# Fitting a nanobody to a thioredoxin-family protein, one swap at a time

The target is a thioredoxin-family protein from Chitinimonas, and the sequence here may be one domain of it. The binder is a nanobody of 119 residues.

Target sequence: MTERVLLTLFGREYCGLCQQMREELHLLAPDLNLDVIWFDIDDDDAVEARYTEMVPVLTGLGDEVICFYHLDRYKLEAYLARQSLG

Starting nanobody: QVQLVESGGGLVQAGGSLRLSCTASGRPVSIHRWAWFRQAPGKEREFLATVFVSRGQPYYMDSVKGRFTISRDKGKNTVYLQMDSLKPEDTAVYYCTAIDLAYPSSMYWGQGTQVTVSS

Structures and verdicts alike are computed: every statement about binding traces back to a score given to a predicted interface, not to an experiment. Residues are numbered straight along each chain, not by an antibody scheme.

In the starting model, all three binding loops (CDRs) meet the target. In CDR1, the nanobody's Arg33 forms a salt bridge with the target's Asp63 and a hydrogen bond with its Thr8, while His32 also hydrogen-bonds to Asp63. In CDR2, Phe52 lies against the target's Ile37 and Phe39, Ser54 touches Asp44, Arg55 pairs with Asp43, and Tyr59 contacts Leu6, Asp35 and Ile37, with a hydrogen bond to Asp35. In CDR3, Leu101 rests on a helix at Ala46, Val47 and Arg50, and Ile99 meets Gly62 and Asp63. Framework residues Phe37 and Phe47 add contacts with Leu61, and Phe47 also reaches Leu6.

The target's surface is therefore mixed: greasy patches ringed by acidic residues, with one basic residue, Arg50, on the helix. Each variant below is compared with the current lead, the best design up to that point.

## Serine 30 to phenylalanine, tyrosine 59 to arginine

What happens when CDR1 gains an aromatic ring at 30 and CDR2 trades one for a positive charge at 59?

Result: this variant ranks far lower, and neither swap is kept. Ser30 had no steady contact, whereas Tyr59 touched the target's Leu6, Asp35 and Ile37. The new model is too uncertain to show what replaces those contacts. Arginine's charge could suit Asp35, but it brings no aromatic ring for the greasy neighbors, which may matter here.

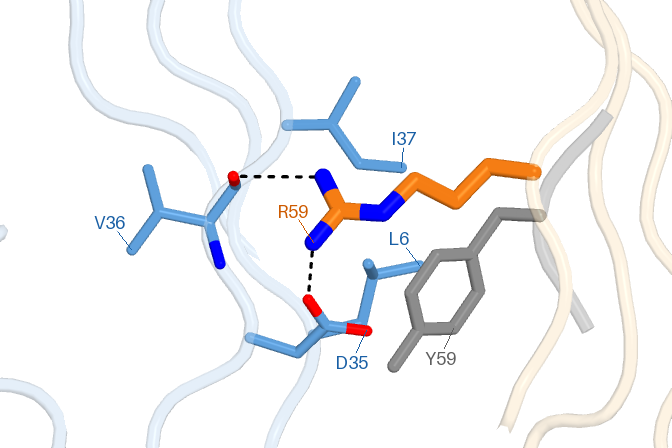
Tyrosine 59 to arginine, shown with the target's Leu6, Asp35, Val36 and Ile37; the old side chain is gray, the new one orange and the target blue. Each close-up shows one of several predicted models, with close polar atoms joined by dashes; the text counts only contacts that most of the models share.

## Arginine 55 to isoleucine, methionine 107 to glutamate

Can position 55 in CDR2 give up its charge while position 107 in CDR3 gains one?

Result: predicted affinity is about unchanged, so the starting design remains the current lead. Arg55 loses its salt bridge with the target's Asp43, but Ile55 still touches Asp43 and adds Phe39. Residue 107 only grazes Gly62 before and after. Elsewhere, the nanobody's His32 gains contact with Phe39 and Arg33 loses its hydrogen bond to Thr8. Perhaps the new greasy contact offsets the lost charge pairing.

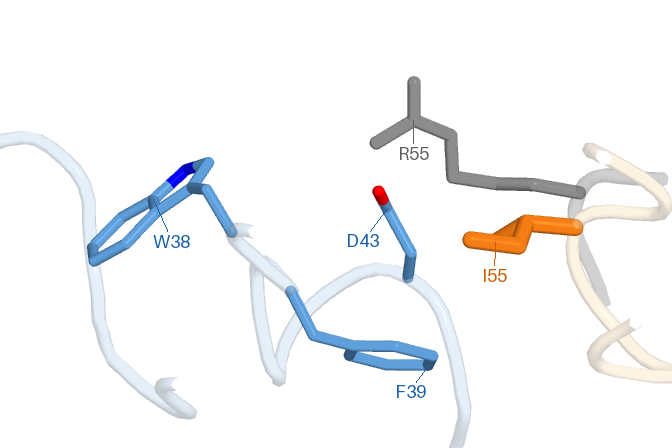
Arginine 55 to isoleucine, shown with the target's Trp38, Phe39 and Asp43.

## Arginine 55 to asparagine, serine 105 to valine

What if position 55 becomes shorter and neutral but stays polar, while serine 105 in CDR3 becomes greasy?

Result: the pair is expected to enhance affinity, and both swaps carry forward into a new current lead. Asn55 replaces the salt bridge to the target's Asp43 with a hydrogen bond. Val105 rests on Arg50 and Asp63, where Ser105 had no steady contact. The extra contact at 105 may help, but the swaps arrive together and their shares cannot be separated.

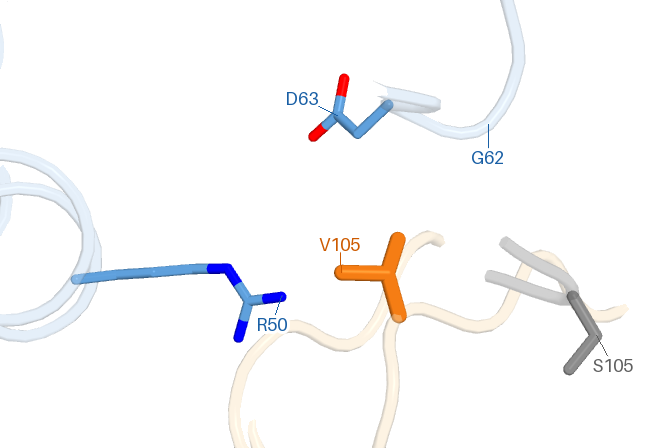
Serine 105 to valine, with the old binder laid onto the new pose, beside the target's Arg50, Gly62 and Asp63.

## Proline 104 to glutamate

Next door in CDR3, what does a negative charge do in place of a proline?

Result: ranked higher than the current lead, this variant takes its place, and glutamate 104 is kept. Pro104 had no steady contact with the target. Glu104 makes only a light one, with Arg50, while the backbone of the neighboring Tyr103 gains a hydrogen bond to that same residue. Since this swap stands alone, the gain belongs to it; opposite charges near Arg50 are a likely reason.

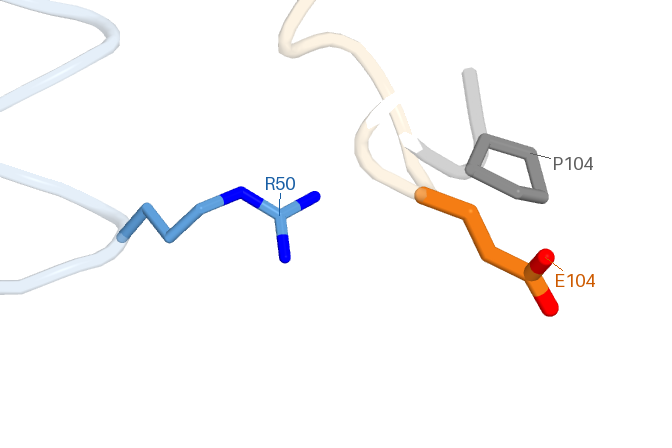
Proline 104 to glutamate, shown with the target's Arg50.

## Serine 54 to arginine, tyrosine 103 to isoleucine

Would a long, positive side chain at 54 in CDR2 suit the acidic surface, with isoleucine at 103 in CDR3?

Result: the variant is expected to reduce affinity by a large margin, and the current lead stands. The contacts do not explain why. Like Ser54, Arg54 hydrogen-bonds to the backbone of the target's Asp43 and touches Asp44, and it adds contact with Asp43 itself. Residue 103 keeps its backbone hydrogen bond to Arg50. A similar bond shifts from the nanobody's Leu101 to Ala102.

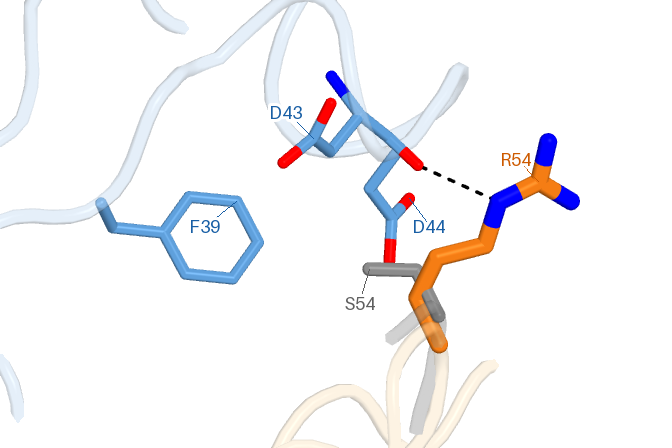
Serine 54 to arginine, shown with the target's Phe39, Asp43 and Asp44.

## Tyrosine 59 to leucine, glutamate 104 to glycine

Is a greasy side chain enough at 59 if it has no ring and no polar group, with glycine at 104?

Result: far lower in the ranking, this variant is set aside. Leu59 still touches the target's Leu6 and Ile37 but loses both the contact and the hydrogen bond with Asp35. Gly104 grazes Arg50 much as Glu104 did, yet the backbone hydrogen bonds from Leu101 and Tyr103 to Arg50 disappear. Leucine's inability to hydrogen-bond to Asp35 is a plausible factor, though the glycine may contribute too.

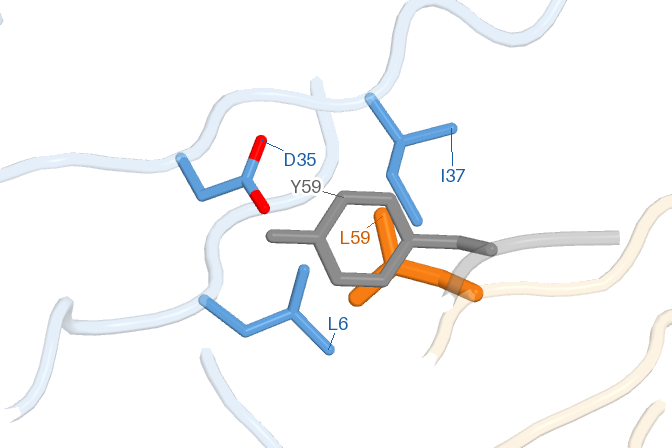
Tyrosine 59 to leucine, shown with the target's Leu6, Asp35 and Ile37.

## Asparagine 55 to serine, tyrosine 103 to leucine

Can a smaller polar residue do the job at 55, alongside leucine at 103?

Result: the combination ranks lower, so Asn55 and Tyr103 stay. Asn55 hydrogen-bonded to the target's Asp43, but Ser55 has no steady contact. Residue 103 reaches Arg50 through its backbone in both versions. Serine's shorter side chain may fall short of Asp43, although this pairing cannot prove that position 55 is to blame.

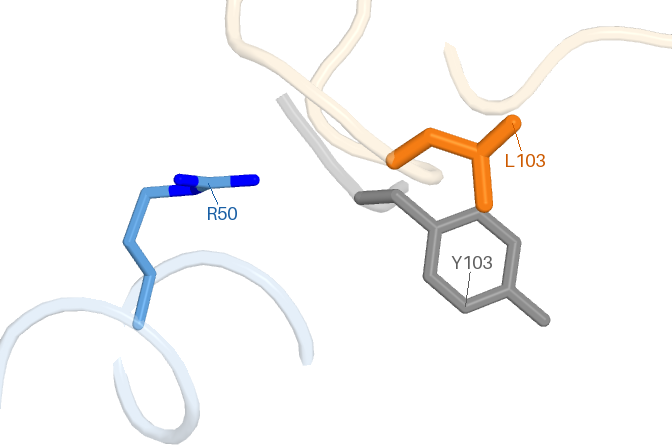
Tyrosine 103 to leucine, shown with the target's Arg50.

## Tyrosine 103 to glutamine

Does position 103 need its aromatic ring at all?

Result: the swap is expected to leave affinity about where it was, and the current lead keeps its tyrosine. The one listed contact here, a hydrogen bond to the target's Arg50, comes from the backbone and survives the change. That probably explains why this side chain can be exchanged at little cost.

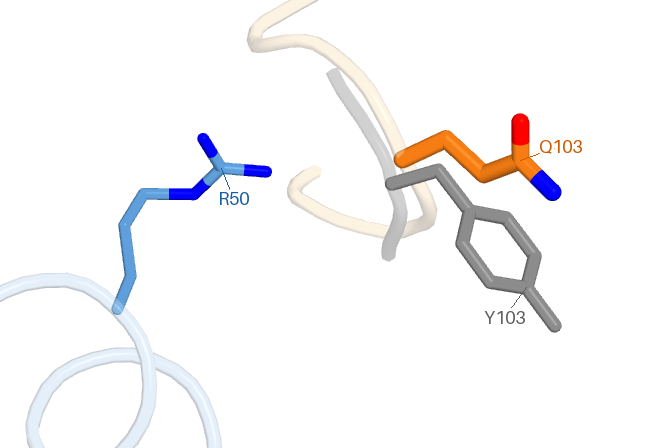
Tyrosine 103 to glutamine, shown with the target's Arg50.

## Serine 54 to alanine, tyrosine 59 to arginine

How does CDR2 respond to a small, nonpolar residue at 54 and a positive charge at 59?

Result: a far lower rank, with neither swap kept. Ser54 had hydrogen-bonded to the backbone of the target's Asp43 and touched Asp44, while Tyr59 held Leu6, Asp35 and Ile37. The model finds no dependable arrangement to replace them. Loss of the ring at 59 is again a possible cause, but alanine 54 cannot be ruled out.

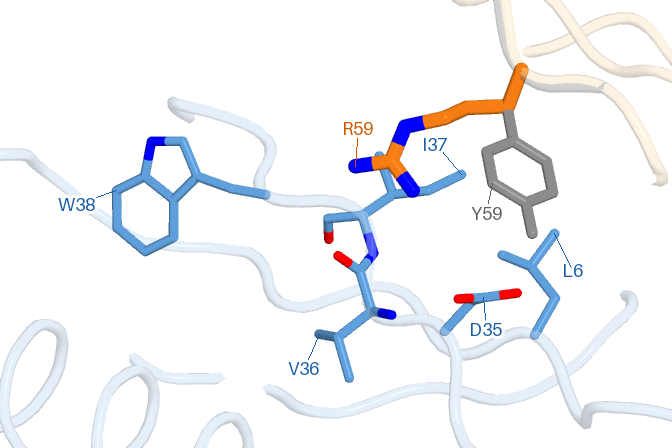
Tyrosine 59 to arginine, with the variant laid onto the earlier design's pose, near the target's Leu6, Asp35, Val36, Ile37 and Trp38.

## Phenylalanine 52 to aspartate, tyrosine 59 to phenylalanine

What if 52 turns from aromatic to acidic, while 59 keeps its ring but loses its hydroxyl?

Result: affinity is expected to fall sharply, and both original residues remain. Phe52 had covered the target's Ile37 and Phe39, and Tyr59 had paired with Asp35. The predicted placement is now too unsure to read contacts from. A charged aspartate is a poor match for greasy Ile37 and Phe39, a likely problem, but the effect of phenylalanine 59 remains unknown.

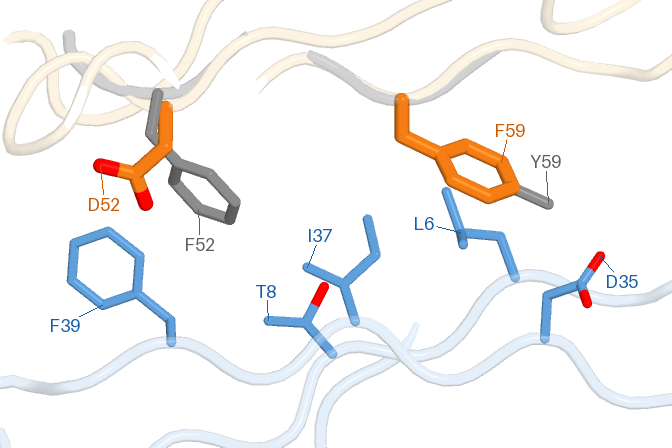
Tyrosine 59 to phenylalanine and phenylalanine 52 to aspartate, with the variant laid onto the earlier design's pose, near the target's Leu6, Thr8, Asp35, Ile37 and Phe39.

## Serine 54 to glycine

What does CDR2 do when the side chain at 54 is removed altogether?

Result: this variant ranks higher and becomes the current lead, carrying glycine 54 forward. Ser54's hydrogen bond to the backbone of the target's Asp43 is gone, but the backbone of Gly54 now bonds to Asp44. Around it, the nanobody's Phe52 gains Thr8 and Phe10, and Asn55 settles against Asp43. Glycine's small size may let its neighbors sit closer.

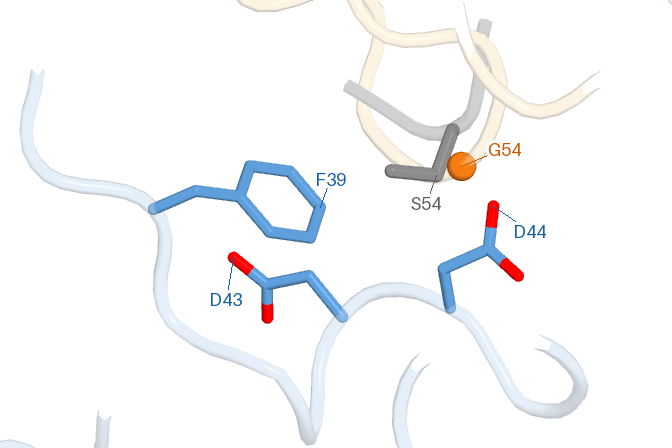
Serine 54 to glycine, shown with the target's Phe39, Asp43 and Asp44.

## Glycine 54 to tyrosine, leucine 101 to isoleucine

Can a large aromatic residue at 54 find a place, with a differently branched side chain at 101 in CDR3?

Result: the pair ranks far lower and is dropped. Tyr54 does touch the target's Phe39, Asp43 and Asp44, and Ile101 keeps Leu101's helix contacts while adding Tyr51. But Phe52 loses Thr8 and Phe10, Asn55 loses its hydrogen bond to Asp43, and two backbone hydrogen bonds vanish, from 54 to Asp44 and from 101 to Arg50. Bulk at 54 may disturb its neighbors, though isoleucine 101 could share the blame.

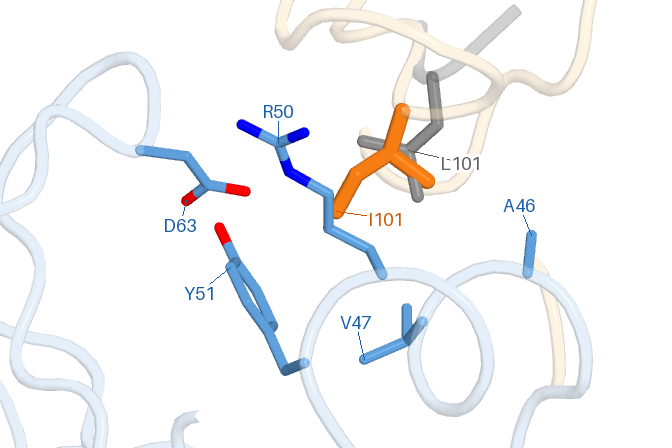
Leucine 101 to isoleucine, shown with the target's Ala46, Val47, Arg50, Tyr51 and Asp63.

## Asparagine 55 to isoleucine, leucine 101 to valine

What if 55 turns greasy while the side chain at 101 shrinks?

Result: a large drop in predicted affinity, so the current lead is unchanged. Asn55 had both contact and a hydrogen bond with the target's Asp43, and Leu101 lay along Ala46, Val47 and Arg50. No trustworthy placement emerges for the variant. Isoleucine cannot hydrogen-bond to Asp43 through its side chain, which may hurt, but the smaller valine is an equally open suspect.

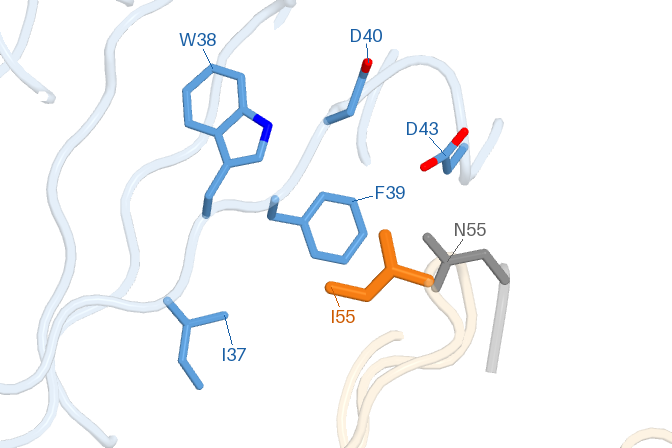
Asparagine 55 to isoleucine, shown with the target's Ile37, Trp38, Phe39, Asp40 and Asp43.

## Leucine 101 to phenylalanine

Does the helix prefer a larger, aromatic side chain at 101?

Result: it ranks level with the current lead, which keeps leucine. Phe101 holds the same contacts with the target's Ala46, Val47 and Arg50, preserves the backbone hydrogen bond to Arg50, and adds Tyr51. Both residues are large and greasy, which may be what counts; the additional contact brings no predicted benefit.

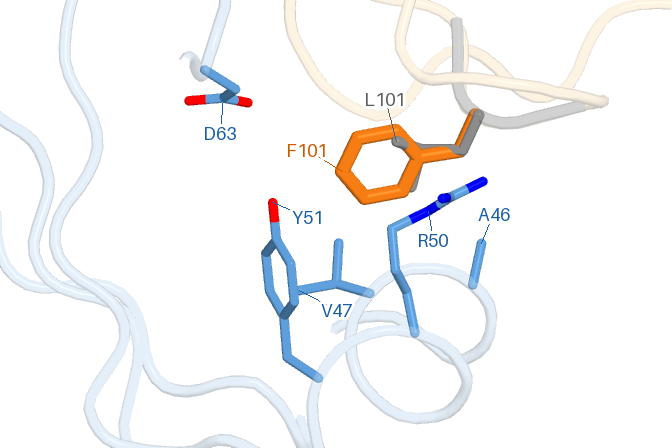
Leucine 101 to phenylalanine, shown with the target's Ala46, Val47, Arg50, Tyr51 and Asp63.

## Tyrosine 59 to arginine, tyrosine 103 to tryptophan

How does arginine at 59 fare beside a larger ring at 103?

Result: the variant is expected to reduce affinity greatly, and neither swap is retained. This time the contacts can be read. Arg59 forms a salt bridge with the target's Asp35 and touches Ile37, but loses Leu6. Trp103 keeps the backbone hydrogen bond to Arg50. The salt bridge evidently does not rescue the design, perhaps because arginine lacks tyrosine's aromatic ring.

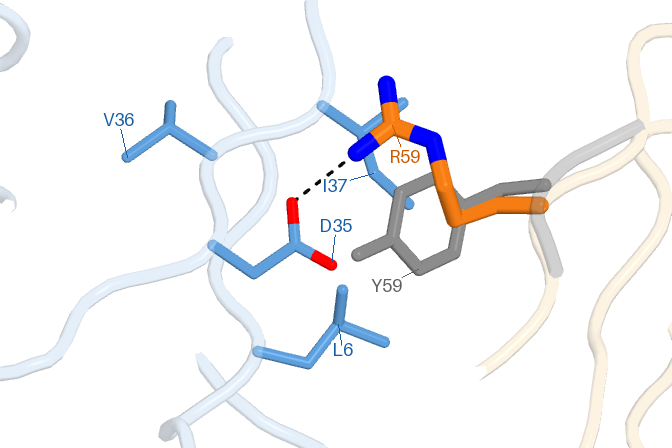
Tyrosine 59 to arginine, shown with the target's Leu6, Asp35, Val36 and Ile37.

## Asparagine 55 to isoleucine

What does isoleucine do at 55 when nothing else changes?

Result: it ranks far lower, and here the loss belongs to this swap alone. Ile55 touches the target's Phe39 and Asp43 but gives up the hydrogen bond to Asp43. Arg33 also loses Thr8, Phe52 loses Phe10, and the backbone of Gly54 lets go of Asp44; a new contact from Phe47 to Leu61 does not compensate. A greasy side chain seems a poor stand-in for a polar one beside this acid.

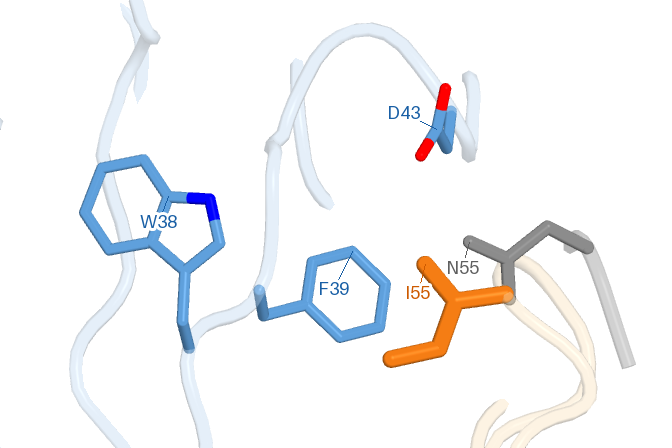
Asparagine 55 to isoleucine, shown with the target's Trp38, Phe39 and Asp43.

## Tyrosine 59 to histidine, alanine 102 to glycine

Can a smaller, polar ring serve at 59, with glycine at 102 in CDR3?

Result: the pair ranks higher, and both swaps enter the current lead. His59 keeps the hydrogen bond to the target's Asp35 and the contacts with Asp35 and Ile37, giving up only Leu6. The backbone hydrogen bond to Arg50 moves from Leu101 to Gly102. Histidine retains both a ring and a polar group, which may explain why it is accepted; glycine's share is unknown.

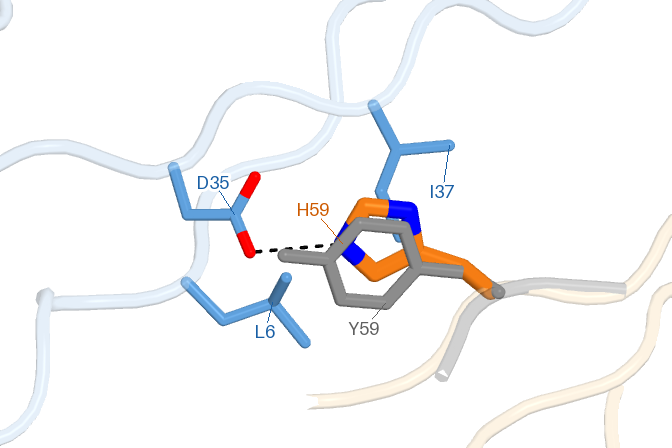
Tyrosine 59 to histidine, shown with the target's Leu6, Asp35 and Ile37.

## The final design

The last lead is the best overall, ranking far higher than the starting nanobody. It carries glycine 54, asparagine 55, histidine 59, glycine 102, glutamate 104 and valine 105.

Final nanobody: QVQLVESGGGLVQAGGSLRLSCTASGRPVSIHRWAWFRQAPGKEREFLATVFVGNGQPHYMDSVKGRFTISRDKGKNTVYLQMDSLKPEDTAVYYCTAIDLGYEVSMYWGQGTQVTVSS

Its predicted interface is confident. Phe52 now covers the target's Thr8, Phe10, Ile37 and Phe39, and Arg33 keeps its salt bridge with Asp63. One blemish remains: the nanobody's Glu46 sits near the target's Glu3, a like-charged neighbor.

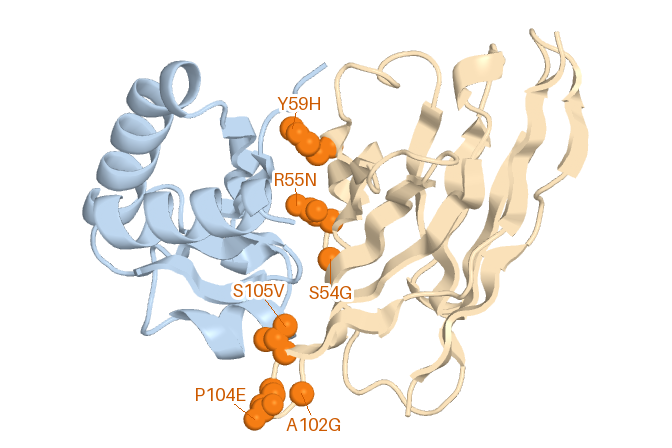
The whole final complex, with the target pale blue, the binder pale orange, and the side chains that differ from the start as orange spheres.

## What this target wants from a binder

The predictions favor a CDR2 that is aromatic at 52, compact at 54 and polar at 55. Phe52 meets the greasy strands; its only replacement, aspartate, fell far behind in a paired variant. Glycine at 54 beat serine on its own, while arginine and tyrosine there appeared only in much weaker pairs. Asparagine at 55 suits the target's Asp43, and isoleucine in its place was clearly costly. Isoleucine did match the original arginine earlier, so the case is for asparagine in particular, not against every greasy residue in every setting.

At 59, a ring that can hydrogen-bond to Asp35 looks best: tyrosine and histidine both served. Arginine, leucine and phenylalanine all featured in far weaker variants, but always with a partner swap. A salt bridge to an acidic residue is no guarantee of a better rank.

In CDR3, position 101 wants a large greasy side chain against the helix, with leucine and phenylalanine equivalent. Position 103 works mainly through its backbone, so tyrosine and glutamine are interchangeable. Glutamate at 104, near the target's Arg50, has support from a variant of its own. Valine at 105 and glycine at 102 came with partners, so their value is less certain. In CDR1, Arg33 and His32 face Asp63 and were never varied; keeping them is the cautious choice.

What to avoid, on these predictions, is bulk at 54, isoleucine in place of asparagine 55, and arginine at 59.